Mutations in an antibody Fv designed against a bacterial DUF5678 domain-containing protein

Target, the DUF5678 domain-containing protein: MKSVRMAKDPNHACFTKHLQKLVKTHGGKWVVIAGGSLIGVASEGELKKLTALARKRHPKDIPLIAPIPRKEDVECIL

Starting Fv, with heavy chain (HC) and light chain (LC) each numbered sequentially: VH: DVQLKQSGSSLVQPSQSLSVTCTVSGFSLTEYFVHWVRQSPGKGLEWLGVILTGGFTDYNAAFISRLSITKDNSKSQVFFKMNSLQARDTAIYYCARADFDDDDTEIFDYWGQGTSVTVSS VL: DIQVTQTPSSLSASLGGKVTITCKTSQDIYNKVAWYQHKPGKGPRLLIHYTSNLQPGIPSRFSGSGSGRDYSFSISNLEPEDIATYYCLQDYTYETFGGGTKLEIK

Folding the sequences together gives this model.
């Protein structure tokens, strides 16, 4: 574990913090995080618009864009 | 045809809540964001907030403590609720559909007809 | 917070004439300005986005220009249907409307 990287990447920290809830409620979709905040969730086809909004809300940040694992995929891995 | 139809005008007593329903047709709430904007005599147009395709919201900081935007995708309806109204909240409230152009600039291309809200003294 | 100052607050002009409305912003908005027309009893109508891009169906007598913190909107060959209030909107970060310009035809 590299705690320095986790502390310096607030978008990754936000993703990790919300992951269990995102898997439960939005598995198979995508999450967009910017400025250390969860901006929203979208299907792949709607991701471009959500990413554009995230950049508008946080123009100095690079958004984190990640697929949300489905619950069954996480349980299989673990 | 893209259309946004809003519930009718309201007379609201001070400190009470406003509820406005925006019913959309010609597009899906799973594909487009919906924004809320009001027009008041003192301030003109003022952006209030947005509900995103996935149901997440973002609000103007001045209103965040008393504003709630929700939706029902299957009924094609967006619900606007604002609490603790005062005389300065007398305005015409609009819902508007957002799209993004080729420059990833957000535009409000279709608007509802407006809901006139008067807060009695 | 981006502040938007729109001038003038009201205008009176003759049919066939030209008017110009300006918006100044408190910081660079990188051409992310739109112009809306608002008539009583109707929702606002988008005319121009990204400084100068006319929406489909909008006559070319409407125009926009500017950069940085200074943006302009003009209507030439004024017609009676142009009686309205006009608003700029900065769309770089969040949304901030200008105060509006009420146009009358004398």
């Amino acid at each position: 574990m590299k705690s320095v990287r986790m502390a310096k990447d607030p978008n990754h920290a936000c993703f990790t913090k919300h992951l269990q809830k995102l898997v439960k409620t939005h598995g198979g979709k995508w999450v967009v995080i910017a400025g250390g905040s969860l901006i929203g969730v979208a299907s792949e086809g709607e991701l471009k618009k959500l990413t554009a909004l995230a950049r508008k809300r946080h123009p100095k940040d690079i958004p984190l864009i990640a697929p949300i694992p489905r619950k069954e995929d996480v349980e299989c891995i673990l | 045809d893209v259309q946004l139809k809003q519930s009718g005008s309201s007379l609201v007593q001070p400190s009470q809540s406003l509820s406005v329903t925006c019913t959309v047709s010609g597009f899906s709430l799973t594909e487009y964001f919906v924004h809320w904007v009001r027009q008041s005599p003192g301030k003109g147009l003022e952006w209030l907030g947005v509900i995103l395709t996935g149901g997440f919201t973002d609000y103007n900081a001045a209103f965040i403590s008393r504003l709630s935007i929700t939706k029902d995708n299957s009924k094609s309806q967006v619900f606007f609720k604002m609490n603790s109204l005062q005389a300065r909240d007398t305005a015409i409230y609009y819902c508007a559909r957002a799209d993004f152009d080729d420059d990833d600039t957000e535009i409000f291309d279709y608007w509802g007809q407006g809901t006139s809200v008067t807060v009695s003294s | 917070d981006i502040q938007v100052t729109q001038t003038p607050s009201s205008l009176s002009a003759s049919l066939g004439g030209k008017v110009t409305i300006t918006c100044k912003t408190s910081q660079d908005i990188y051409n992310k300005v739109a112009w809306y027309q608002h008539k009583p009893g109707k929702g606002p109508r988008l005319l121009i986005h990204y400084t100068s891009n006319l929406q489909p169906g909008i006559p070319s007598r409407f125009s926009g220009s500017g950069s940085g913190r200074d943006y302009s909107f003009s209507i030439s060959n004024l017609e009676p249907e142009d009686i309205a209030t006009y608003y700029c909107l900065q769309d770089y970060t969040y949304e901030t409307f200008g105060g509006g310009t009420k146009l009358e035809i004398k």

All structures and binding changes described here were predicted by computation, and none was checked experimentally.

The first candidate carried HC F100Y in CDR-H3, where Phe100 lay against Lys49, Ala52 and Leu53 on a target helix. Predicted binding was much weaker than for the starting design. No reliable binding mode emerged. Tyrosine differs only by a hydroxyl, so this largely nonpolar site may have lacked the room or a hydrogen-bond partner for it.

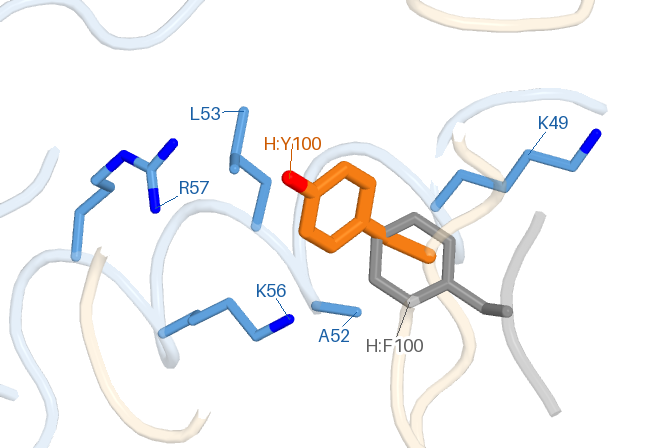
HC F100Y near target Lys49, Ala52, Leu53, Lys56 and Arg57, with the old side chain in gray, the new one in orange and target residues in blue. Dashes in these pictures mark polar contacts in a single prediction; the description keeps to bonds found in a majority of the models.

HC Y32R replaced a CDR-H1 tyrosine that only grazed target Lys49. Computed binding went down sharply, and the Fv could not be placed with confidence. So marginal a contact hardly explained the loss, although the ring may have supported the loop, and arginine may have been repelled by the lysine.

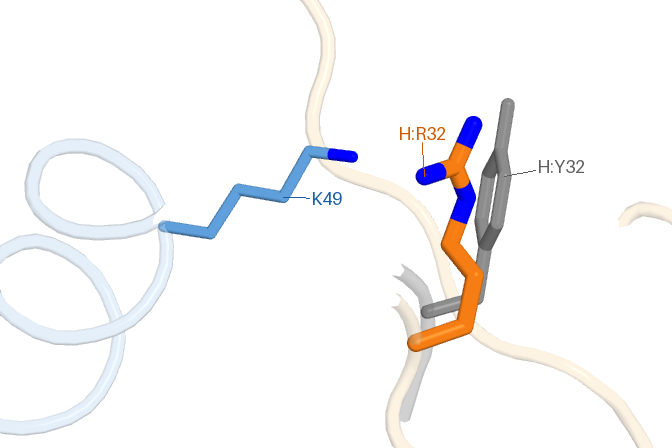
HC Y32R beside target Lys49.

In CDR-H2, HC T53A shortened a threonine at the fringe of target Val41 and Glu46. Predicted binding was essentially unchanged, and the starting design was retained. Ala53 made no persistent contact with the target, suggesting that the threonine had contributed little.

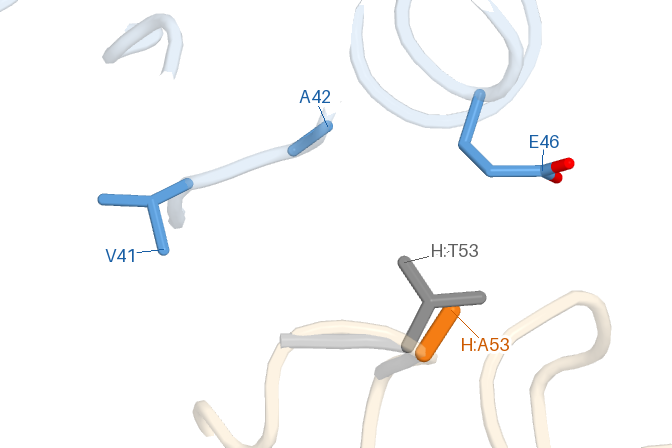
HC T53A with target Val41, Ala42 and Glu46.

The next candidate combined HC F33S and LC Y94Q. HC Phe33 in CDR-H1 rested on target Lys49 and Leu53, and LC Tyr94 in CDR-L3 on target Arg57. The pair was computed to be highly unfavorable, leaving the arrangement of the complex uncertain. Each mutation exchanged an aromatic ring for a smaller polar group and probably cost packing, but their effects could not be separated.

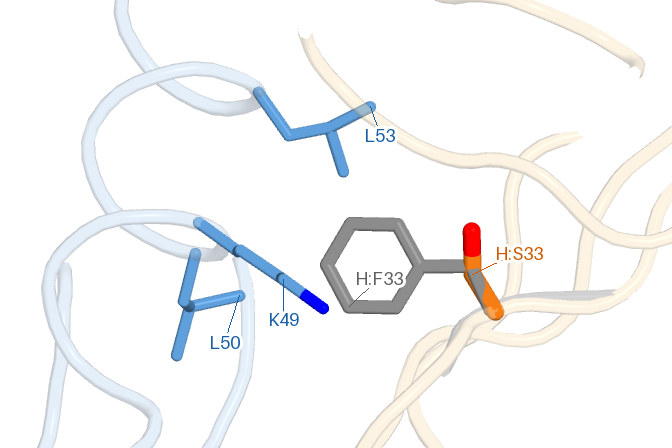
HC F33S, overlaid on the earlier design's pose, with target Lys49, Leu50 and Leu53.

HC T53I and HC F100W enlarged both the threonine bordering target Val41 and Glu46 and the phenylalanine on target Lys49, Ala52 and Leu53. Computed binding fell steeply, with no dependable model of the complex. Taken with the tyrosine result, this suggested that HC position 100 had little room for anything larger than phenylalanine, though the isoleucine could also have been responsible.

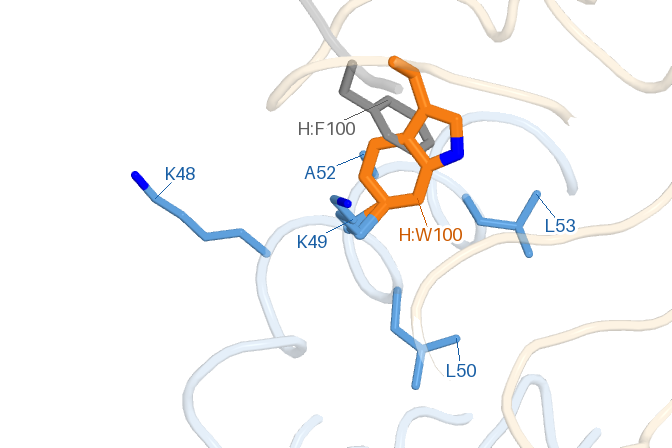
HC F100W with target Lys48, Lys49, Leu50, Ala52 and Leu53.

HC L52A was paired with LC Y30S. HC Leu52 in CDR-H2 packed against target Leu53, whereas LC Tyr30 in CDR-L1 had no consistent contact. This candidate had far weaker predicted binding and no well-defined position on the target. Alanine may have left a gap in the hydrophobic contact between the leucines, but an indirect effect of the LC mutation remained possible.

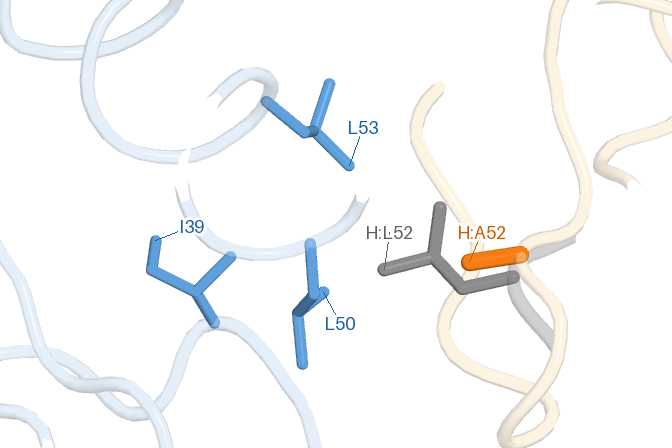
HC L52A with target Ile39, Leu50 and Leu53.

HC L52K altered the same partner of target Leu53, this time alone. It was computed to be strongly unfavorable, and the binding mode was unresolved. Lysine would have brought a charge into a nonpolar patch near target Arg57. Both substitutions at this position were consistent with a need for a sizeable hydrophobic side chain.

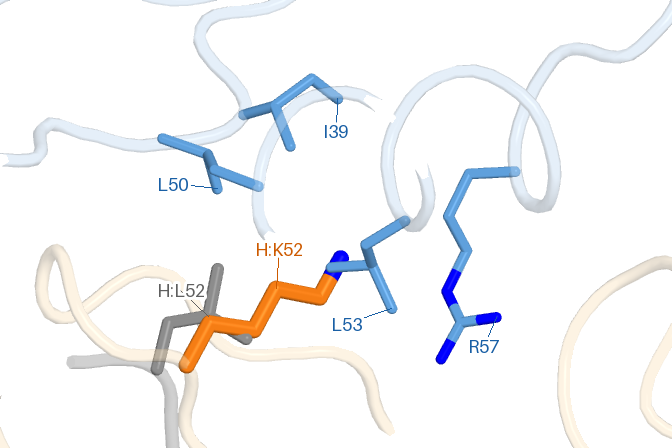
HC L52K, superposed on the earlier design's pose, with target Ile39, Leu50, Leu53 and Arg57.

HC E31H changed a CDR-H1 glutamate that lay against target Glu46, bringing like charges together, and made a backbone hydrogen bond with target Lys49. Predicted binding was stronger, and this candidate became the best design so far. His31 kept both the packing and the hydrogen bond. The gain probably came from relieving the repulsion while still covering target Glu46.

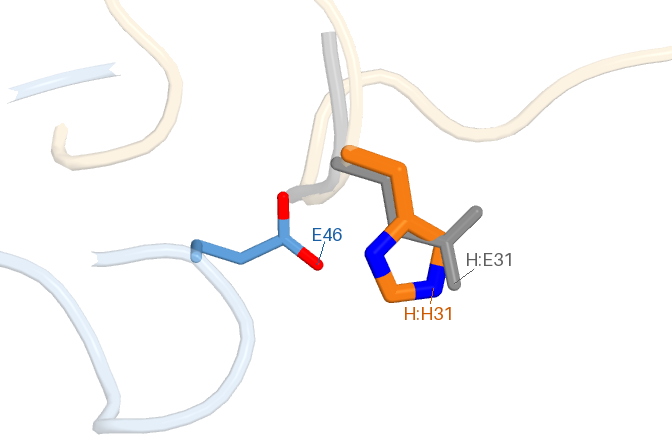
HC E31H beside target Glu46.

On that background, HC H31Q replaced the histidine touching target Glu46 and Lys49, and LC Y30S again replaced the tyrosine that had no lasting contact. Computed binding dropped far below that of the best design so far. HC Gln31 retained the backbone hydrogen bond but no longer packed on target Glu46, LC Ser30 remained out of contact, and HC Asp104 lost its packing on target Ala52. Removing the negative charge may therefore have been insufficient without the ring's packing. However, both candidates containing LC Y30S fared poorly, so that mutation could have shared or caused the loss.

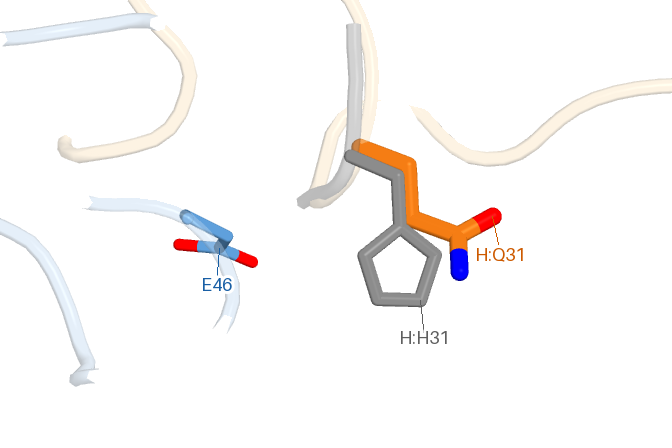
HC H31Q beside target Glu46.

LC T93S removed a methyl group from a CDR-L3 threonine that hydrogen-bonded to the backbone of target Lys56 and packed against target Pro59. Computed binding stayed about level, and the mutation was not kept. Ser93 only brushed those residues, which implied that neither threonine contact was essential.

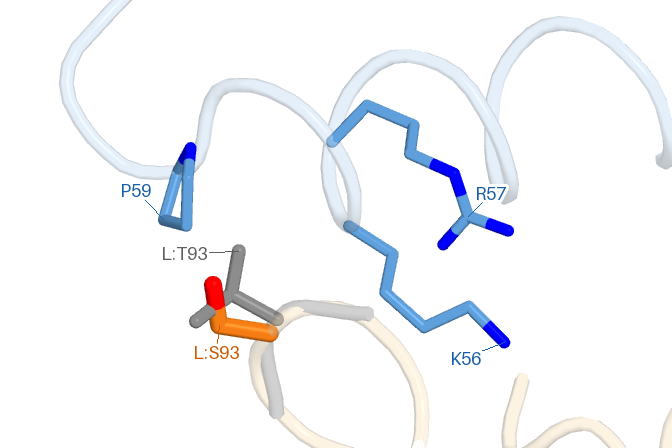
LC T93S with target Lys56, Arg57 and Pro59.

Another candidate joined HC Y32Q with HC F56E. HC Tyr32 skimmed target Lys49, while HC Phe56 in CDR-H2 covered Leu38, Gly40 and Val41 on a target strand. Predicted binding was much weaker, and no trustworthy complex was obtained. A carboxylate would be a poor substitute for a ring on that nonpolar surface, but the earlier arginine result suggested that losing HC Tyr32 could also have mattered.

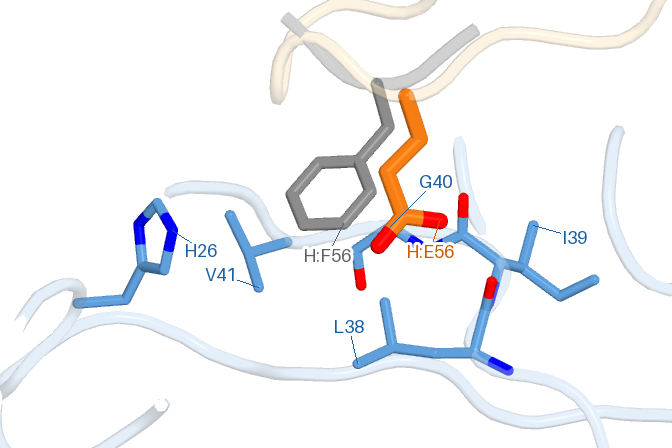
HC F56E, placed on the earlier design's pose, with target His26, Leu38, Ile39, Gly40 and Val41.

LC D91H replaced a CDR-L3 aspartate that packed against target Lys56 and formed a salt bridge with it. The mutation was computed to be very unfavorable, and the orientation of the Fv became uncertain. Histidine is bulkier and lacks the negative charge, so it presumably could not reproduce the close pairing with the lysine.

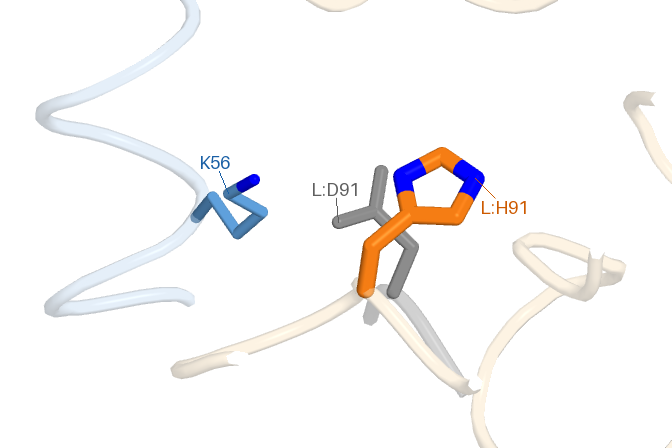
LC D91H, overlaid on the earlier design's pose, with target Lys56.

With LC Y94K, lysine took the place of the tyrosine lying against target Arg57. Computed binding went down substantially, and the Fv had no clear placement. An aromatic ring can stack against arginine, whereas lysine offers no flat face and adds a like charge. Loss of the ring was the feature shared with the earlier glutamine substitution.

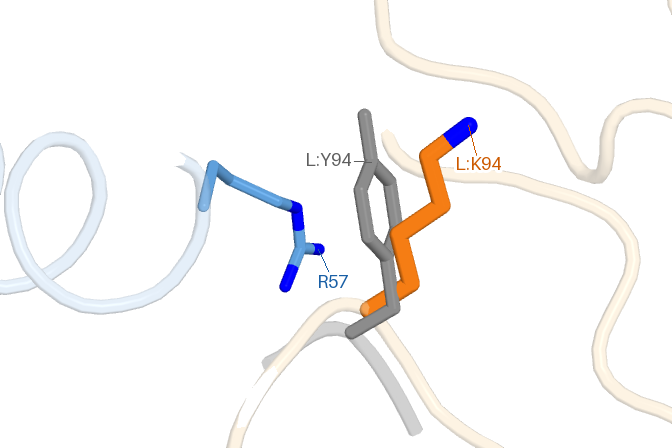
LC Y94K beside target Arg57.

HC E106G in CDR-H3 and LC D91E altered two acidic residues that each formed a salt bridge with target Lys56. Together they gave far weaker predicted binding and an unreliable model of the complex. Glycine removed a charge and may have loosened the loop, while glutamate kept the charge on a longer side chain. Either could have disturbed the arrangement around the lysine.

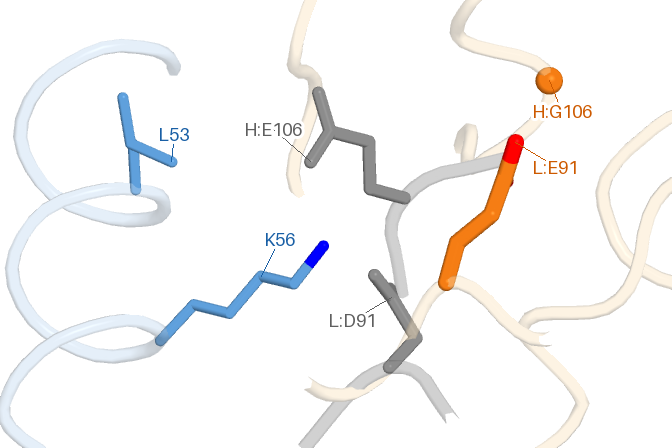
LC D91E and HC E106G with target Leu53 and Lys56.

LC T93Y introduced a ring in place of the threonine contacting target Pro59 and the backbone of target Lys56. Computed binding went up, and the mutation joined HC E31H in the best design so far. Tyr93 gave up the hydrogen bond but packed against both target Arg57 and Pro59. As serine had shown little effect, the broader aromatic contact probably mattered more here than the hydrogen bond.

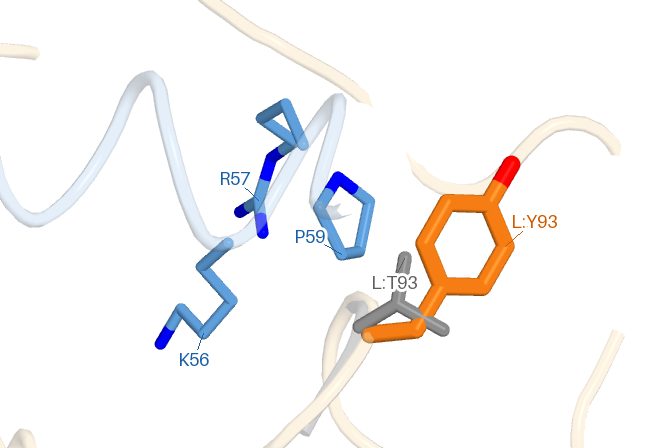
LC T93Y with target Lys56, Arg57 and Pro59.

HC G54E was then combined with LC Y92S. HC Gly54 in CDR-H2 only just reached target Val41, and LC Tyr92 in CDR-L3 lay against target Pro59. The combination was computed to be favorable, and both mutations were carried forward. HC Glu54 packed against target Lys29 and Val41 and formed a salt bridge with the lysine, while LC Ser92 made only glancing contact with target Lys56. Elsewhere, HC Asp99 lost its salt bridge to target Lys49, and HC Phe100 no longer packed on target Leu53. The new glutamate contacts plausibly outweighed these losses, with LC Tyr93 still covering the proline, but neither mutation was tested alone.

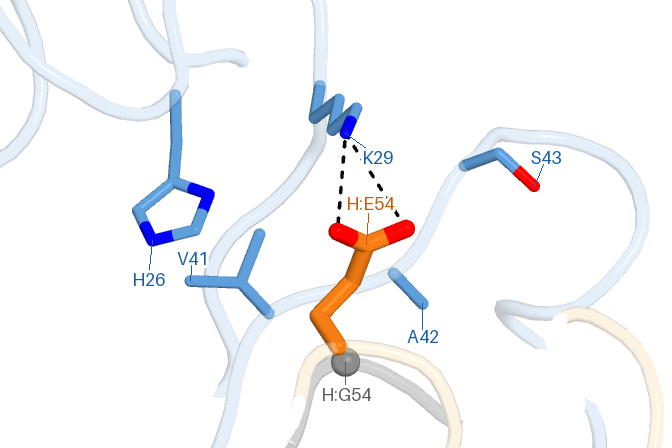
HC G54E with target His26, Lys29, Val41, Ala42 and Ser43.

LC Y94T put a small polar residue in place of the tyrosine on target Arg57. Predicted binding was much weaker than for the best design so far. Thr94 merely grazed target Lys56, and neighboring LC Tyr93 also lost its packing on the arginine. Along with the glutamine and lysine results, this suggested that the ring at LC position 94 was needed against target Arg57 and perhaps helped position its neighbor.

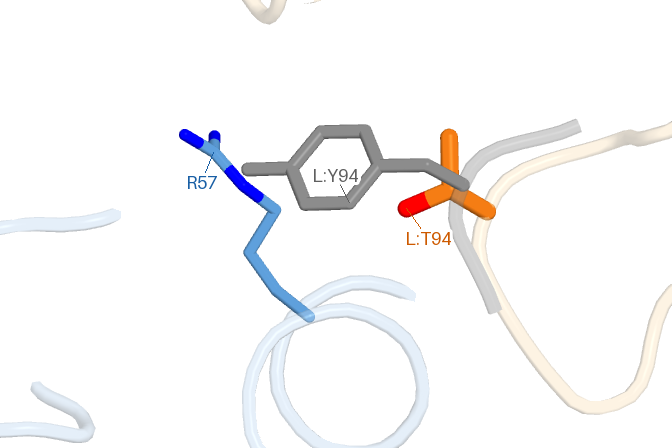
LC Y94T beside target Arg57.

The best design overall contained HC E31H, HC G54E, LC Y92S and LC T93Y. Its predicted binding was far stronger than that of the starting design, and its interface was modelled with confidence.

Final Fv sequence: VH: DVQLKQSGSSLVQPSQSLSVTCTVSGFSLTHYFVHWVRQSPGKGLEWLGVILTEGFTDYNAAFISRLSITKDNSKSQVFFKMNSLQARDTAIYYCARADFDDDDTEIFDYWGQGTSVTVSS VL: DIQVTQTPSSLSASLGGKVTITCKTSQDIYNKVAWYQHKPGKGPRLLIHYTSNLQPGIPSRFSGSGSGRDYSFSISNLEPEDIATYYCLQDSYYETFGGGTKLEIK

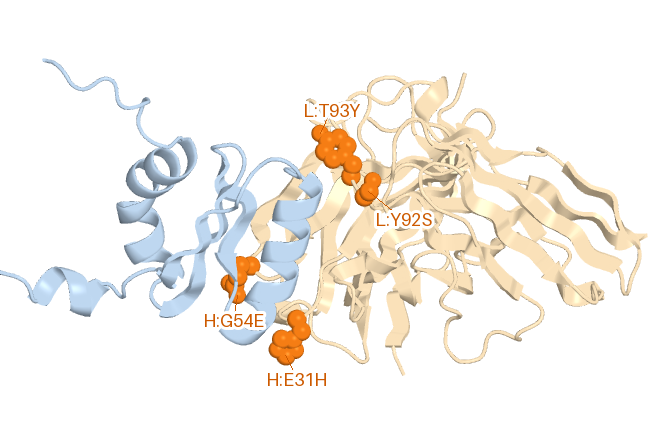
The final complex, with the target in pale blue, the Fv in pale orange and side chains that differ from the starting design as orange spheres.

Overall, the predictions favored closely fitting hydrophobic residues on the target's helix and strand. HC Phe33, Leu52 and Phe100 covered the helical face bearing target Lys49, Ala52 and Leu53, and HC Phe56 covered target Leu38, Gly40 and Val41. The evidence was most direct for leucine at HC position 52 and phenylalanine at HC position 100, since the other two were changed only in combinations. Aromatic rings were also favored at LC positions 93 and 94, against target Arg57 and, for LC Tyr93, target Pro59.

Around these contacts, the predictions favored acidic side chains facing the target's basic residues. LC Asp91, LC Glu95 and HC Glu106 paired with target Lys56, and HC Asp58 and LC Glu95 with target Arg57. HC Glu54 reached target Lys29, and HC Asp104 reached target Lys48. Beside the acidic target Glu46, histidine was preferred to glutamate at HC position 31.

The changes to avoid, according to the predictions, were placing charged or small residues in the hydrophobic contacts, enlarging HC Phe100, removing the ring of LC Tyr94 and disturbing the acids around target Lys56. Candidates lacking HC Tyr32 or LC Tyr30 also had much weaker predicted binding, so sparse contact with the target did not by itself mark a position as safe to change.